# Reshaping an antibody against a coral KH domain protein

The target was a K Homology domain-containing protein from Scleractinia.

Target sequence: MEKGSDNGKKSKNGGKTRNTNDDLRRSTQEEACEFLPVAENHIGFIIGKKGSTVKQIQETSGAKISTQSEKGRIGFAIRGNERQRARAKELIHKKLVGSY

Starting antibody Fv, numbered sequentially along each chain: VH: QVQLQQSDAELVKPGASVKISCKASGYDFDDYSMHWVKQKPEQGLEWIGYIDPGNGNTKYNEKFKGKATLTADKSSSTAYMQLNSLTSEDSAVYFCKMTPVGYWGQGTTLTVSS VL: DIVMTQSQKFMSTSLGNRVSVTCKASQNIDTLLAWFQQKPGQSPKTLIYSASYRNSGVPDRFTGSGSGTDFTLTINNVQSEDLAEYFCQQYVSTPYTFGGGTKLEIK

The predicted pose of the binder on its target:
Amino acid sequence: MEKGSDNGKKSKNGGKTRNTNDDLRRSTQEEACEFLPVAENHIGFIIGKKGSTVKQIQETSGAKISTQSEKGRIGFAIRGNERQRARAKELIHKKLVGSY
Amino acid sequence: QVQLQQSDAELVKPGASVKISCKASGYDFDDYSMHWVKQKPEQGLEWIGYIDPGNGNTKYNEKFKGKATLTADKSSSTAYMQLNSLTSEDSAVYFCKMTPVGYWGQGTTLTVSS
Amino acid sequence: DIVMTQSQKFMSTSLGNRVSVTCKASQNIDTLLAWFQQKPGQSPKTLIYSASYRNSGVPDRFTGSGSGTDFTLTINNVQSEDLAEYFCQQYVSTPYTFGGGTKLEIK
């Protein structure tokens, strides 16, 4: 089980579990961080004026979103459980293509 | 809903210039880049460049620098592409396109003929 | 420039079949890849963005997959209206280049 401030883990079977042994359930509820690359000229689109667009995406999805560079590519670090991250990615992609 | 309405087909002589328009509706024109694409029969699609209407910034494919000039009028939500010094090689269908991957205009056919 | 290669210029199939259109990038483009459909006499229509996300109104029999350099558009249960040319495009860096296209014919 992963541990750390960026990881939504620890209480599971790493420590002795209470009466639950559902590692599958635990893995689907874990917070994780994904990197979503975007073209550099799209970063401002997703952030919006004074951060308004990204703030709304965070509120709607429940995910935390920050800008990040990885291996020479710019994009967004998206943190949350699986459902939150999927929703955040969906909202980001819809903004990029102009679909609502 | 998003719509991109392009100006009518053009028939022009070599050496002339043409200005193709793309009127946007259904979204905030200033928030998305407008891209232009050339399609010749049998030769596929070529990206010409974009303009960011919010700040006027442009980016061009090097192949089209000097050939194409991109402008935008925020008050009318209309993007323009001017093509200069036309030759038969410029005969093509030209599309405007919202963002790199968004909506496409209906296309404007340009025929350059003597 | 990033070269986008669609190795099959033409593909022929029958109704109900599954077909896969491939696209290869000359360098890593992560998932910044779109697929477009262009029916005869029409402008292109965006099918897939970000390699795997279906655009609004696109039937779920169209799926996109891949990352890095190798990408696939899969059309399940091919219908007669799928007669079209299919293009990929990278949008990671300018110039935003297109693949050469794959024309799908229905027998």
């Amino acid at each position: 089980m992963e541990k750390g401030s960026d990881n939504g883990k620890k209480s599971k079977n790493g420590g002795k579990t209470r009466n639950t042994n559902d590692d599958l359930r635990r893995s689907t509820q874990e917070e994780a961080c994904e990197f979503l690359p975007v073209a550099e000229n799209h970063i401002g689109f997703i952030i919006g004026k004074k951060g308004s667009t990204v703030k709304q995406i965070q509120e709607t999805s429940g995910a935390k979103i920050s800008t990040q560079s990885e291996k020479g590519r710019i994009g967004f670090a998206i943190r949350g459980n699986e459902r939150q991250r999927a929703r955040a990615k969906e909202l980001i992609h819809k903004k990029l293509v102009g679909s609502y | 809903q998003v719509q991109l309405q392009q100006s009518d087909a053009e028939l022009v002589k070599p050496g002339a210039s043409v200005k193709i328009s793309c009127k946007a509706s259904g979204y905030d024109f200033d928030d998305y880049s407008m891209h232009w694409v050339k399609q010749k029969p049998e030769q596929g699609l070529e990206w010409i460049g974009y303009i960011d209407p919010g700040n006027g910034n442009t980016k061009y494919n090097e192949k089209f620098k000097g050939k194409a000039t991109l402008t935008a009028d925020k008050s009318s939500s209309t993007a323009y592409m001017q093509l200069n010094s036309l030759t038969s090689e410029d005969s093509a269908v030209y599309f405007c396109k919202m963002t790199p991957v968004g909506y496409w205009g209906q296309g404007t056919t340009l025929t350059v003929s003597s | 420039d990033i070269v986008m290669t669609q190795s099959q210029k033409f593909m022929s199939t029958s109704l109900g079949n599954r077909v896969s259109v491939t696209c290869k990038a000359s360098q890593n483009i992560d998932t910044l890849l779109a697929w477009f459909q262009q029916k005869p006499g029409q402008s292109p229509k965006t099918l897939i963005y970000s390699a795997s996300y279906r655009n609004s109104g696109v039937p779920d029999r169209f799926t996109g997959s891949g990352s890095g350099t190798d990408f696939t558009l899969t059309i399940n249960n091919v219908q007669s209206e799928d007669l079209a040319e299919y293009f990929c495009q990278q949008y990671v860096s300018t110039p935003y280049t297109f693949g050469g296209g794959t024309k799908l014919e229905i027998k």

Every structure and binding outcome here is a computed estimate, not a measurement.

## Variant 1

The replacements were VH aspartate 31 to tryptophan, tyrosine 50 to glutamine and threonine 99 to glutamine, plus VL valine 92 to tyrosine. Respectively, the old residues grazed target Phe45 and Lys95, rested on Asn41, hydrogen-bonded to Leu96's backbone and leaned on Arg73.

The combination was predicted to be unfavorable for binding. No reliable pose emerged to explain why.

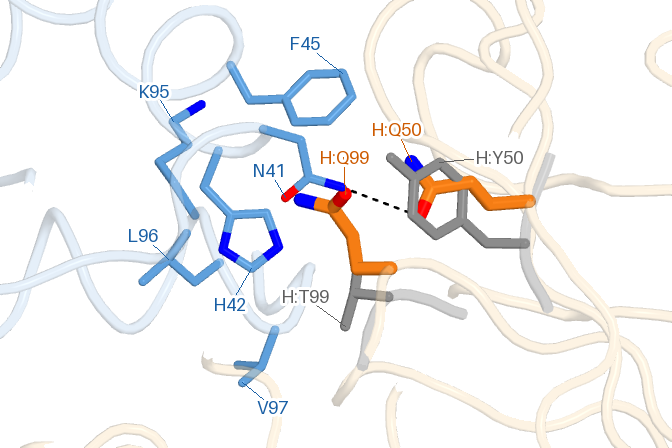
VH Thr99 and Tyr50 to glutamine near target Asn41 and Leu96, with old side chains gray, new ones orange and target residues blue. The close-ups each come from a single predicted structure, whose polar contacts are dashed; the text follows the consensus of the predictions, so the two can differ.

## Variant 2

VH threonine 99, bonded to target Leu96's backbone, went to isoleucine. VL tyrosine 49, lying against target His93 and Val97, went to arginine.

In silico, affinity fell. The pose was uncertain, but losing a hydrogen-bonding hydroxyl or a flat packing ring could have contributed.

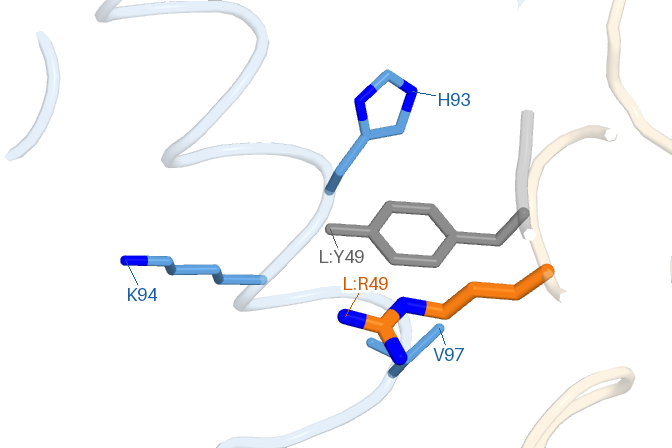
VL Tyr49 to arginine, with target His93, Lys94 and Val97.

## Variant 3

VH aspartate 31 and VL tyrosine 53 both went to asparagine. The former skimmed target Phe45 and Lys95, while the latter covered His93.

Predicted affinity decreased, with no dependable pose. A short amide may be a poor substitute for a ring against histidine.

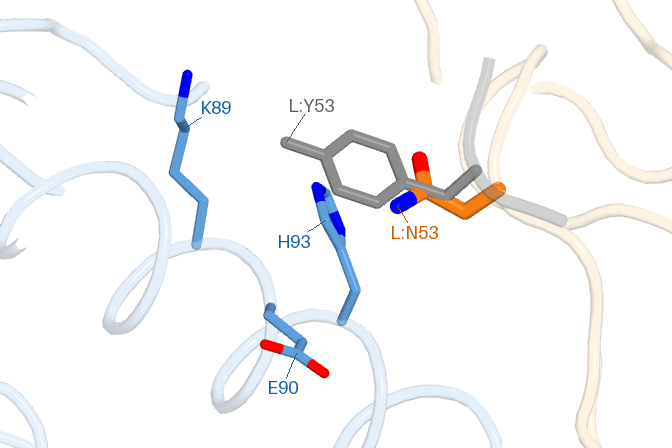
VL Tyr53 to asparagine, with target Lys89, Glu90 and His93.

## Variant 4

This variant changed VH aspartate 31 to glycine and tyrosine 32 to asparagine, plus VL leucine 32 to phenylalanine and tyrosine 96 to histidine. VH Tyr32 had hydrogen-bonded to target Lys95 and contacted Gly98, and VL Leu32 lay against Pro37 and Val38. The other two made only glancing contact.

It was a worse predicted binder than the incumbent. Without a trustworthy pose, the cause stayed unclear.

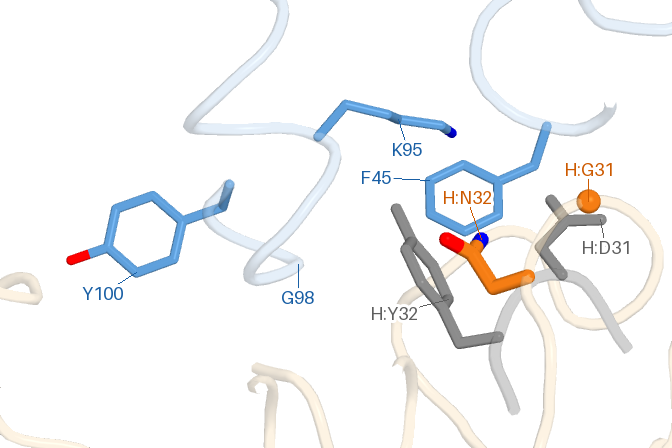
VH Tyr32 to asparagine and Asp31 to glycine, with target Phe45, Lys95 and Gly98.

## Variant 5

VH asparagine 57 and valine 101 went to lysine, VL isoleucine 29 to valine, and VL threonine 31 to tyrosine. The asparagine had no stable contact, and the others merely brushed target Val97, Arg73 and Pro37, respectively.

The set was strongly favorable for predicted binding and became the incumbent. In a shifted pose, VH Lys57 formed a salt bridge with target Glu40, and VH Lys101 lay along Gly98 and Tyr100. VL Tyr31 covered target Leu36, Pro37 and His93 and hydrogen-bonded to Pro37's backbone, while VL Val29 remained peripheral.

VH Asp28 and Asp31 also paired with target Lys49, although VH Tyr32 lost contacts with Lys95 and Gly98. Longer side chains probably helped by reaching unused surface, but no replacement was isolated.

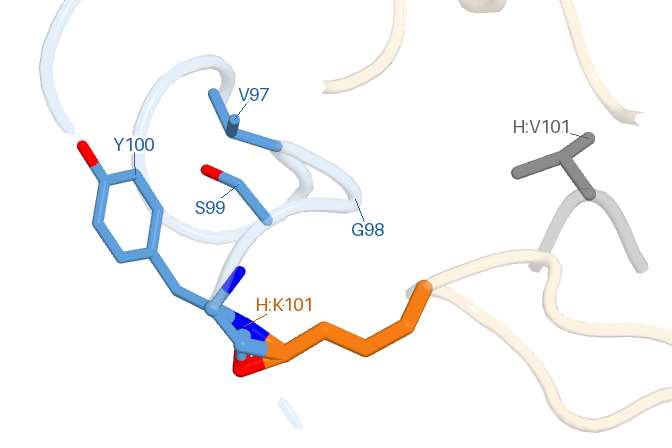
VH Val101 to lysine beside target Gly98 and Tyr100, with the old binder laid onto the new pose.

## Variant 6

VL asparagine 55, just touching target Gly98, went to isoleucine. VL valine 92, against target Arg73, went to alanine.

Modelled affinity rose, and both replacements were kept. VL Ile55 settled against target Val97, a plausible hydrophobic match, while VL Ala92 hardly reached Arg73. VL Ser56 gained a backbone hydrogen bond to target Val97, and VH Val2 and Tyr27 met Tyr100. A closer grip on the target's tail may explain the gain.

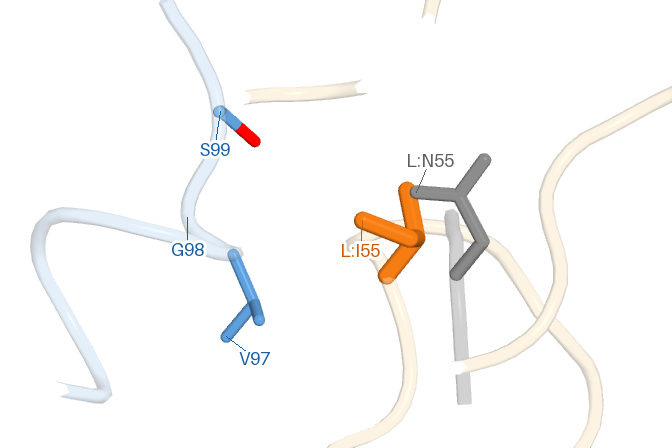
VL Asn55 to isoleucine, with target Val97, Gly98 and Ser99.

## Variant 7

VH tyrosine 50 went to threonine, VL asparagine 28 and tyrosine 53 to glutamine, and VL arginine 54 to methionine. Respectively, they had rested on target Asn41, made a backbone hydrogen bond to Arg73, covered His93 and Val97, and grazed Val97.

Predicted affinity dropped sharply, and no credible pose remained. Removing two contacting rings may have been costly.

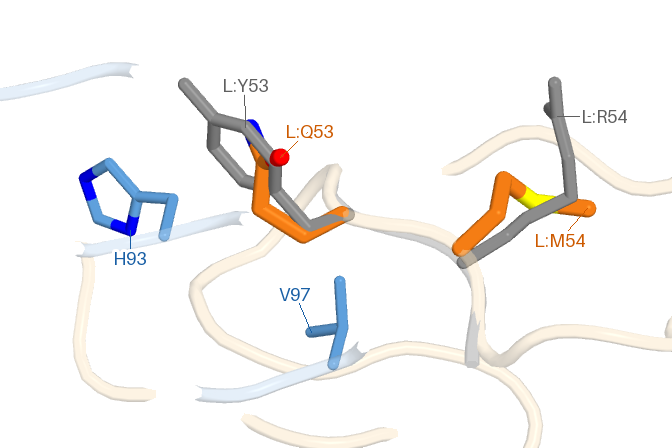
VL Tyr53 to glutamine and Arg54 to methionine near target His93 and Val97, laid onto the earlier pose.

## Variant 8

The replacements were VH aspartate 31 to glutamate, tyrosine 32 to aspartate and tyrosine 50 to phenylalanine, plus VL asparagine 28 to tyrosine. In order, the originals engaged target Lys49, Phe45 and Tyr100, Asn41, and Arg73.

This was a weaker predicted binder than the incumbent. VH Phe50 still met target Asn41, and VH Asp30 took over the Lys49 salt bridge that Glu31 failed to keep. However, VH Asp32 and VL Tyr28 made no lasting contact. Lost aromatic packing around target Tyr100 was a plausible cause.

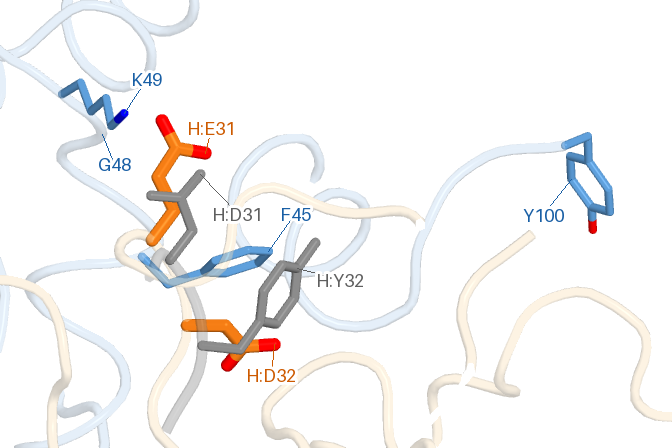
VH Asp31 to glutamate and Tyr32 to aspartate, with target Phe45, Lys49 and Tyr100.

## Variant 9

VH histidine 35 went to proline and VL serine 50 to arginine. They had hydrogen-bonded to target Asn41 and His93, respectively.

The pair was computed to be unfavorable for binding. VL Arg50 kept the bond to target His93, but VH Pro35 lost Asn41. The pose moved, and target Tyr100 left VH Val2, Tyr27 and Tyr32 for VL Phe36. Proline, which lacks a backbone hydrogen-bond donor, may have disturbed the local structure.

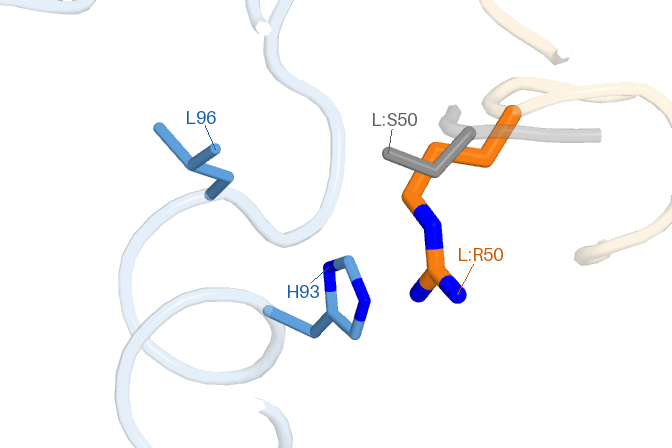
VL Ser50 to arginine, with target His93 and Leu96.

## Variant 10

VH proline 100, nestled against target His42, Phe45 and Leu96, went to isoleucine. VL tyrosine 91, against target Ala39, went to leucine.

In silico, affinity fell steeply. VH Ile100 kept the same partners, but VH Lys101 lost hydrogen bonds to the target backbone at Lys95 and Gly98, and VL Leu91 scarcely reached Ala39. Proline's rigidity may have held the loop in position.

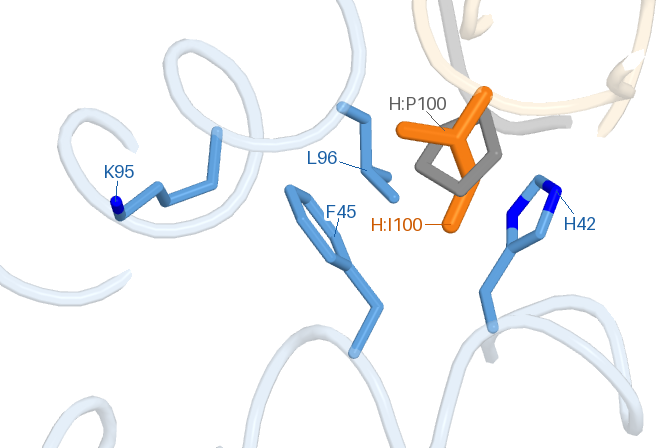
VH Pro100 to isoleucine, with target His42, Phe45 and Leu96.

## Variant 11

VH glycine 54, which had no steady contact, went to aspartate. VH threonine 99, now hydrogen-bonded to target Asn41 and His42, went to glutamate.

Predicted affinity increased, making this the incumbent. VH Glu99 bonded only to target His42, VH Asp54 found no partner, and VH Ser33 lost some contact with Asn41. The contacts did not explain the gain, though added negative charge might suit this lysine-rich target.

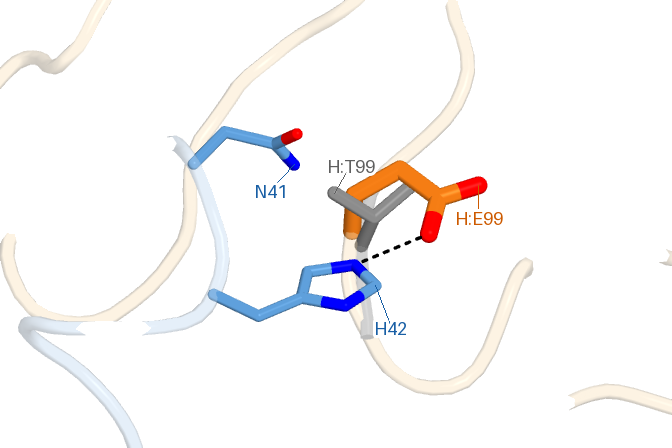
VH Thr99 to glutamate, with target Asn41 and His42.

## Variant 12

This variant changed VH tyrosine 32 to tryptophan, lysine 57 to histidine and proline 100 to isoleucine, plus VL tyrosine 31 to threonine. The VH residues had engaged target Phe45 and Tyr100, Glu40, and the patch around His42, respectively. The VL tyrosine covered target Leu36, Pro37 and His93.

It was a far worse predicted binder than the incumbent. VH His57 and VL Thr31 lost steady contact, VH Trp32 traded target Tyr100 for Leu96, and VH Ile100 lost Phe45. The losses probably compounded.

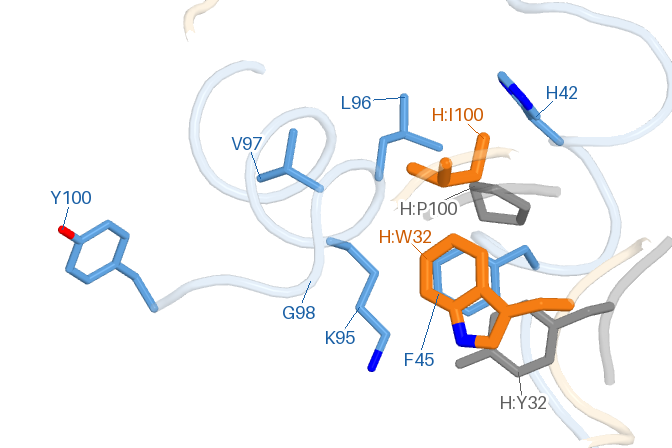
VH Pro100 to isoleucine and Tyr32 to tryptophan, with target His42, Phe45, Leu96 and Tyr100.

## Variant 13

VH aspartate 30 went to glutamate and VH aspartate 52 to isoleucine. Neither had touched the target consistently.

The pair was roughly neutral for predicted binding, so the incumbent stayed. VH Ile52 found no partner, while VH Glu30 reached target Lys49. That salt bridge may have added little because VH Asp31 already paired with the same lysine.

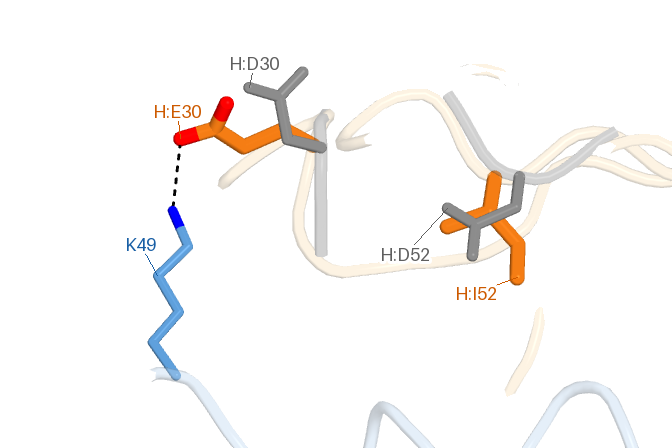
VH Asp30 to glutamate and Asp52 to isoleucine, with target Lys49.

## Variant 14

VH serine 33 and VL tyrosines 31 and 53 went to phenylalanine, and VL aspartate 30 to serine. VH Ser33 had hydrogen-bonded to target Asn41, and VL Asp30 had paired with Arg73. The tyrosines flanked target His93.

Modelled affinity was about unchanged, and the incumbent remained. Both VL rings kept their packing, and VH Phe33 rested on target Asn41. The salt bridges from VL position 30 and VH Lys57 disappeared, as did the bond to target Pro37's backbone. The rings seemingly mattered more than their hydroxyls, although gains and losses could have cancelled.

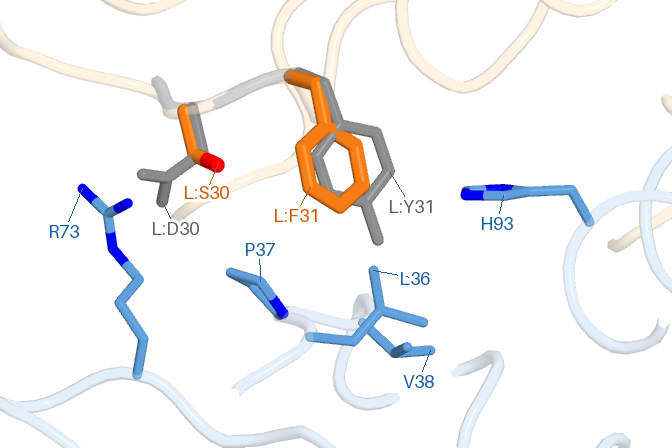
VL Tyr31 to phenylalanine and Asp30 to serine, with target Pro37, Arg73 and His93.

## Variant 15

VH proline 100, against target His42, Phe45 and Leu96, went to tryptophan. VL tyrosine 53, over target His93 and Val97, went to threonine.

Predicted affinity decreased greatly. The pose shifted, VH Trp100 moved to target Val97, and VL Thr53 lost contact. Tryptophan was probably too bulky for proline's niche, and threonine too short to replace the ring.

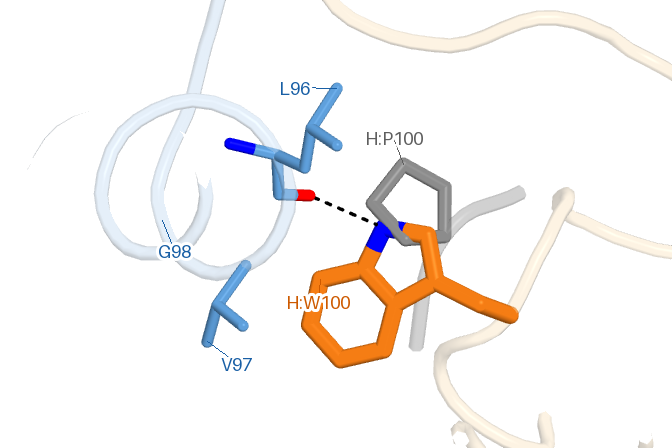
VH Pro100 to tryptophan near target Leu96 and Val97, with the old binder laid onto the new pose.

## What this target wants

Variant 11, which also carried the replacements from variants 5 and 6, was best overall. It was predicted to bind far better than the start, with a confidently modelled interface.

Its sequence: VH: QVQLQQSDAELVKPGASVKISCKASGYDFDDYSMHWVKQKPEQGLEWIGYIDPDNGKTKYNEKFKGKATLTADKSSSTAYMQLNSLTSEDSAVYFCKMEPKGYWGQGTTLTVSS VL: DIVMTQSQKFMSTSLGNRVSVTCKASQNVDYLLAWFQQKPGQSPKTLIYSASYRISGVPDRFTGSGSGTDFTLTINNVQSEDLAEYFCQQYASTPYTFGGGTKLEIK

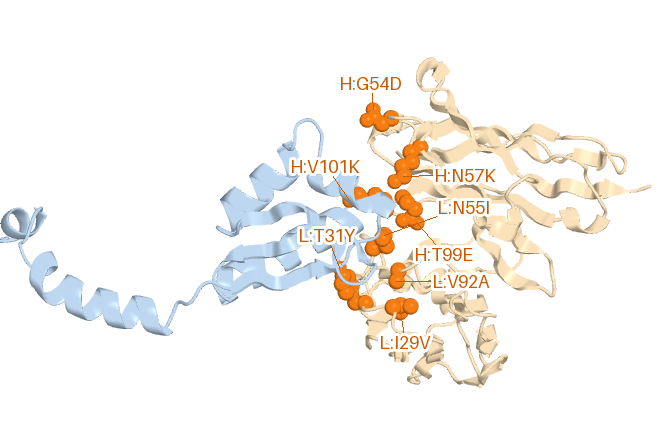
The final complex, with the target pale blue, the binder pale orange and side chains differing from the start as orange spheres.

The predictions favor aromatic rings at VL 31 and 53 around target His93, and at VH 32 against Phe45 and Tyr100. They favor proline at VH 100 against target His42, Phe45 and Leu96, and a hydrophobic VL 55 beside Val97. VH Lys101 supplied hydrogen bonds to the tail's backbone, while VH His35 and Glu99 bonded to target Asn41 and His42.

Complementary charges completed the interface: VH lysines 57 and 59 at target Glu40, VH Asp31 at Lys49, and VL Asp30 at Arg73. Adding or losing salt bridges did not always change the prediction.

Since replacements always came in groups, individual roles remain inferences. The predictions argue most consistently against replacing VH Pro100 or Tyr32, or trading the ring at VL 53 for a polar, nonaromatic side chain.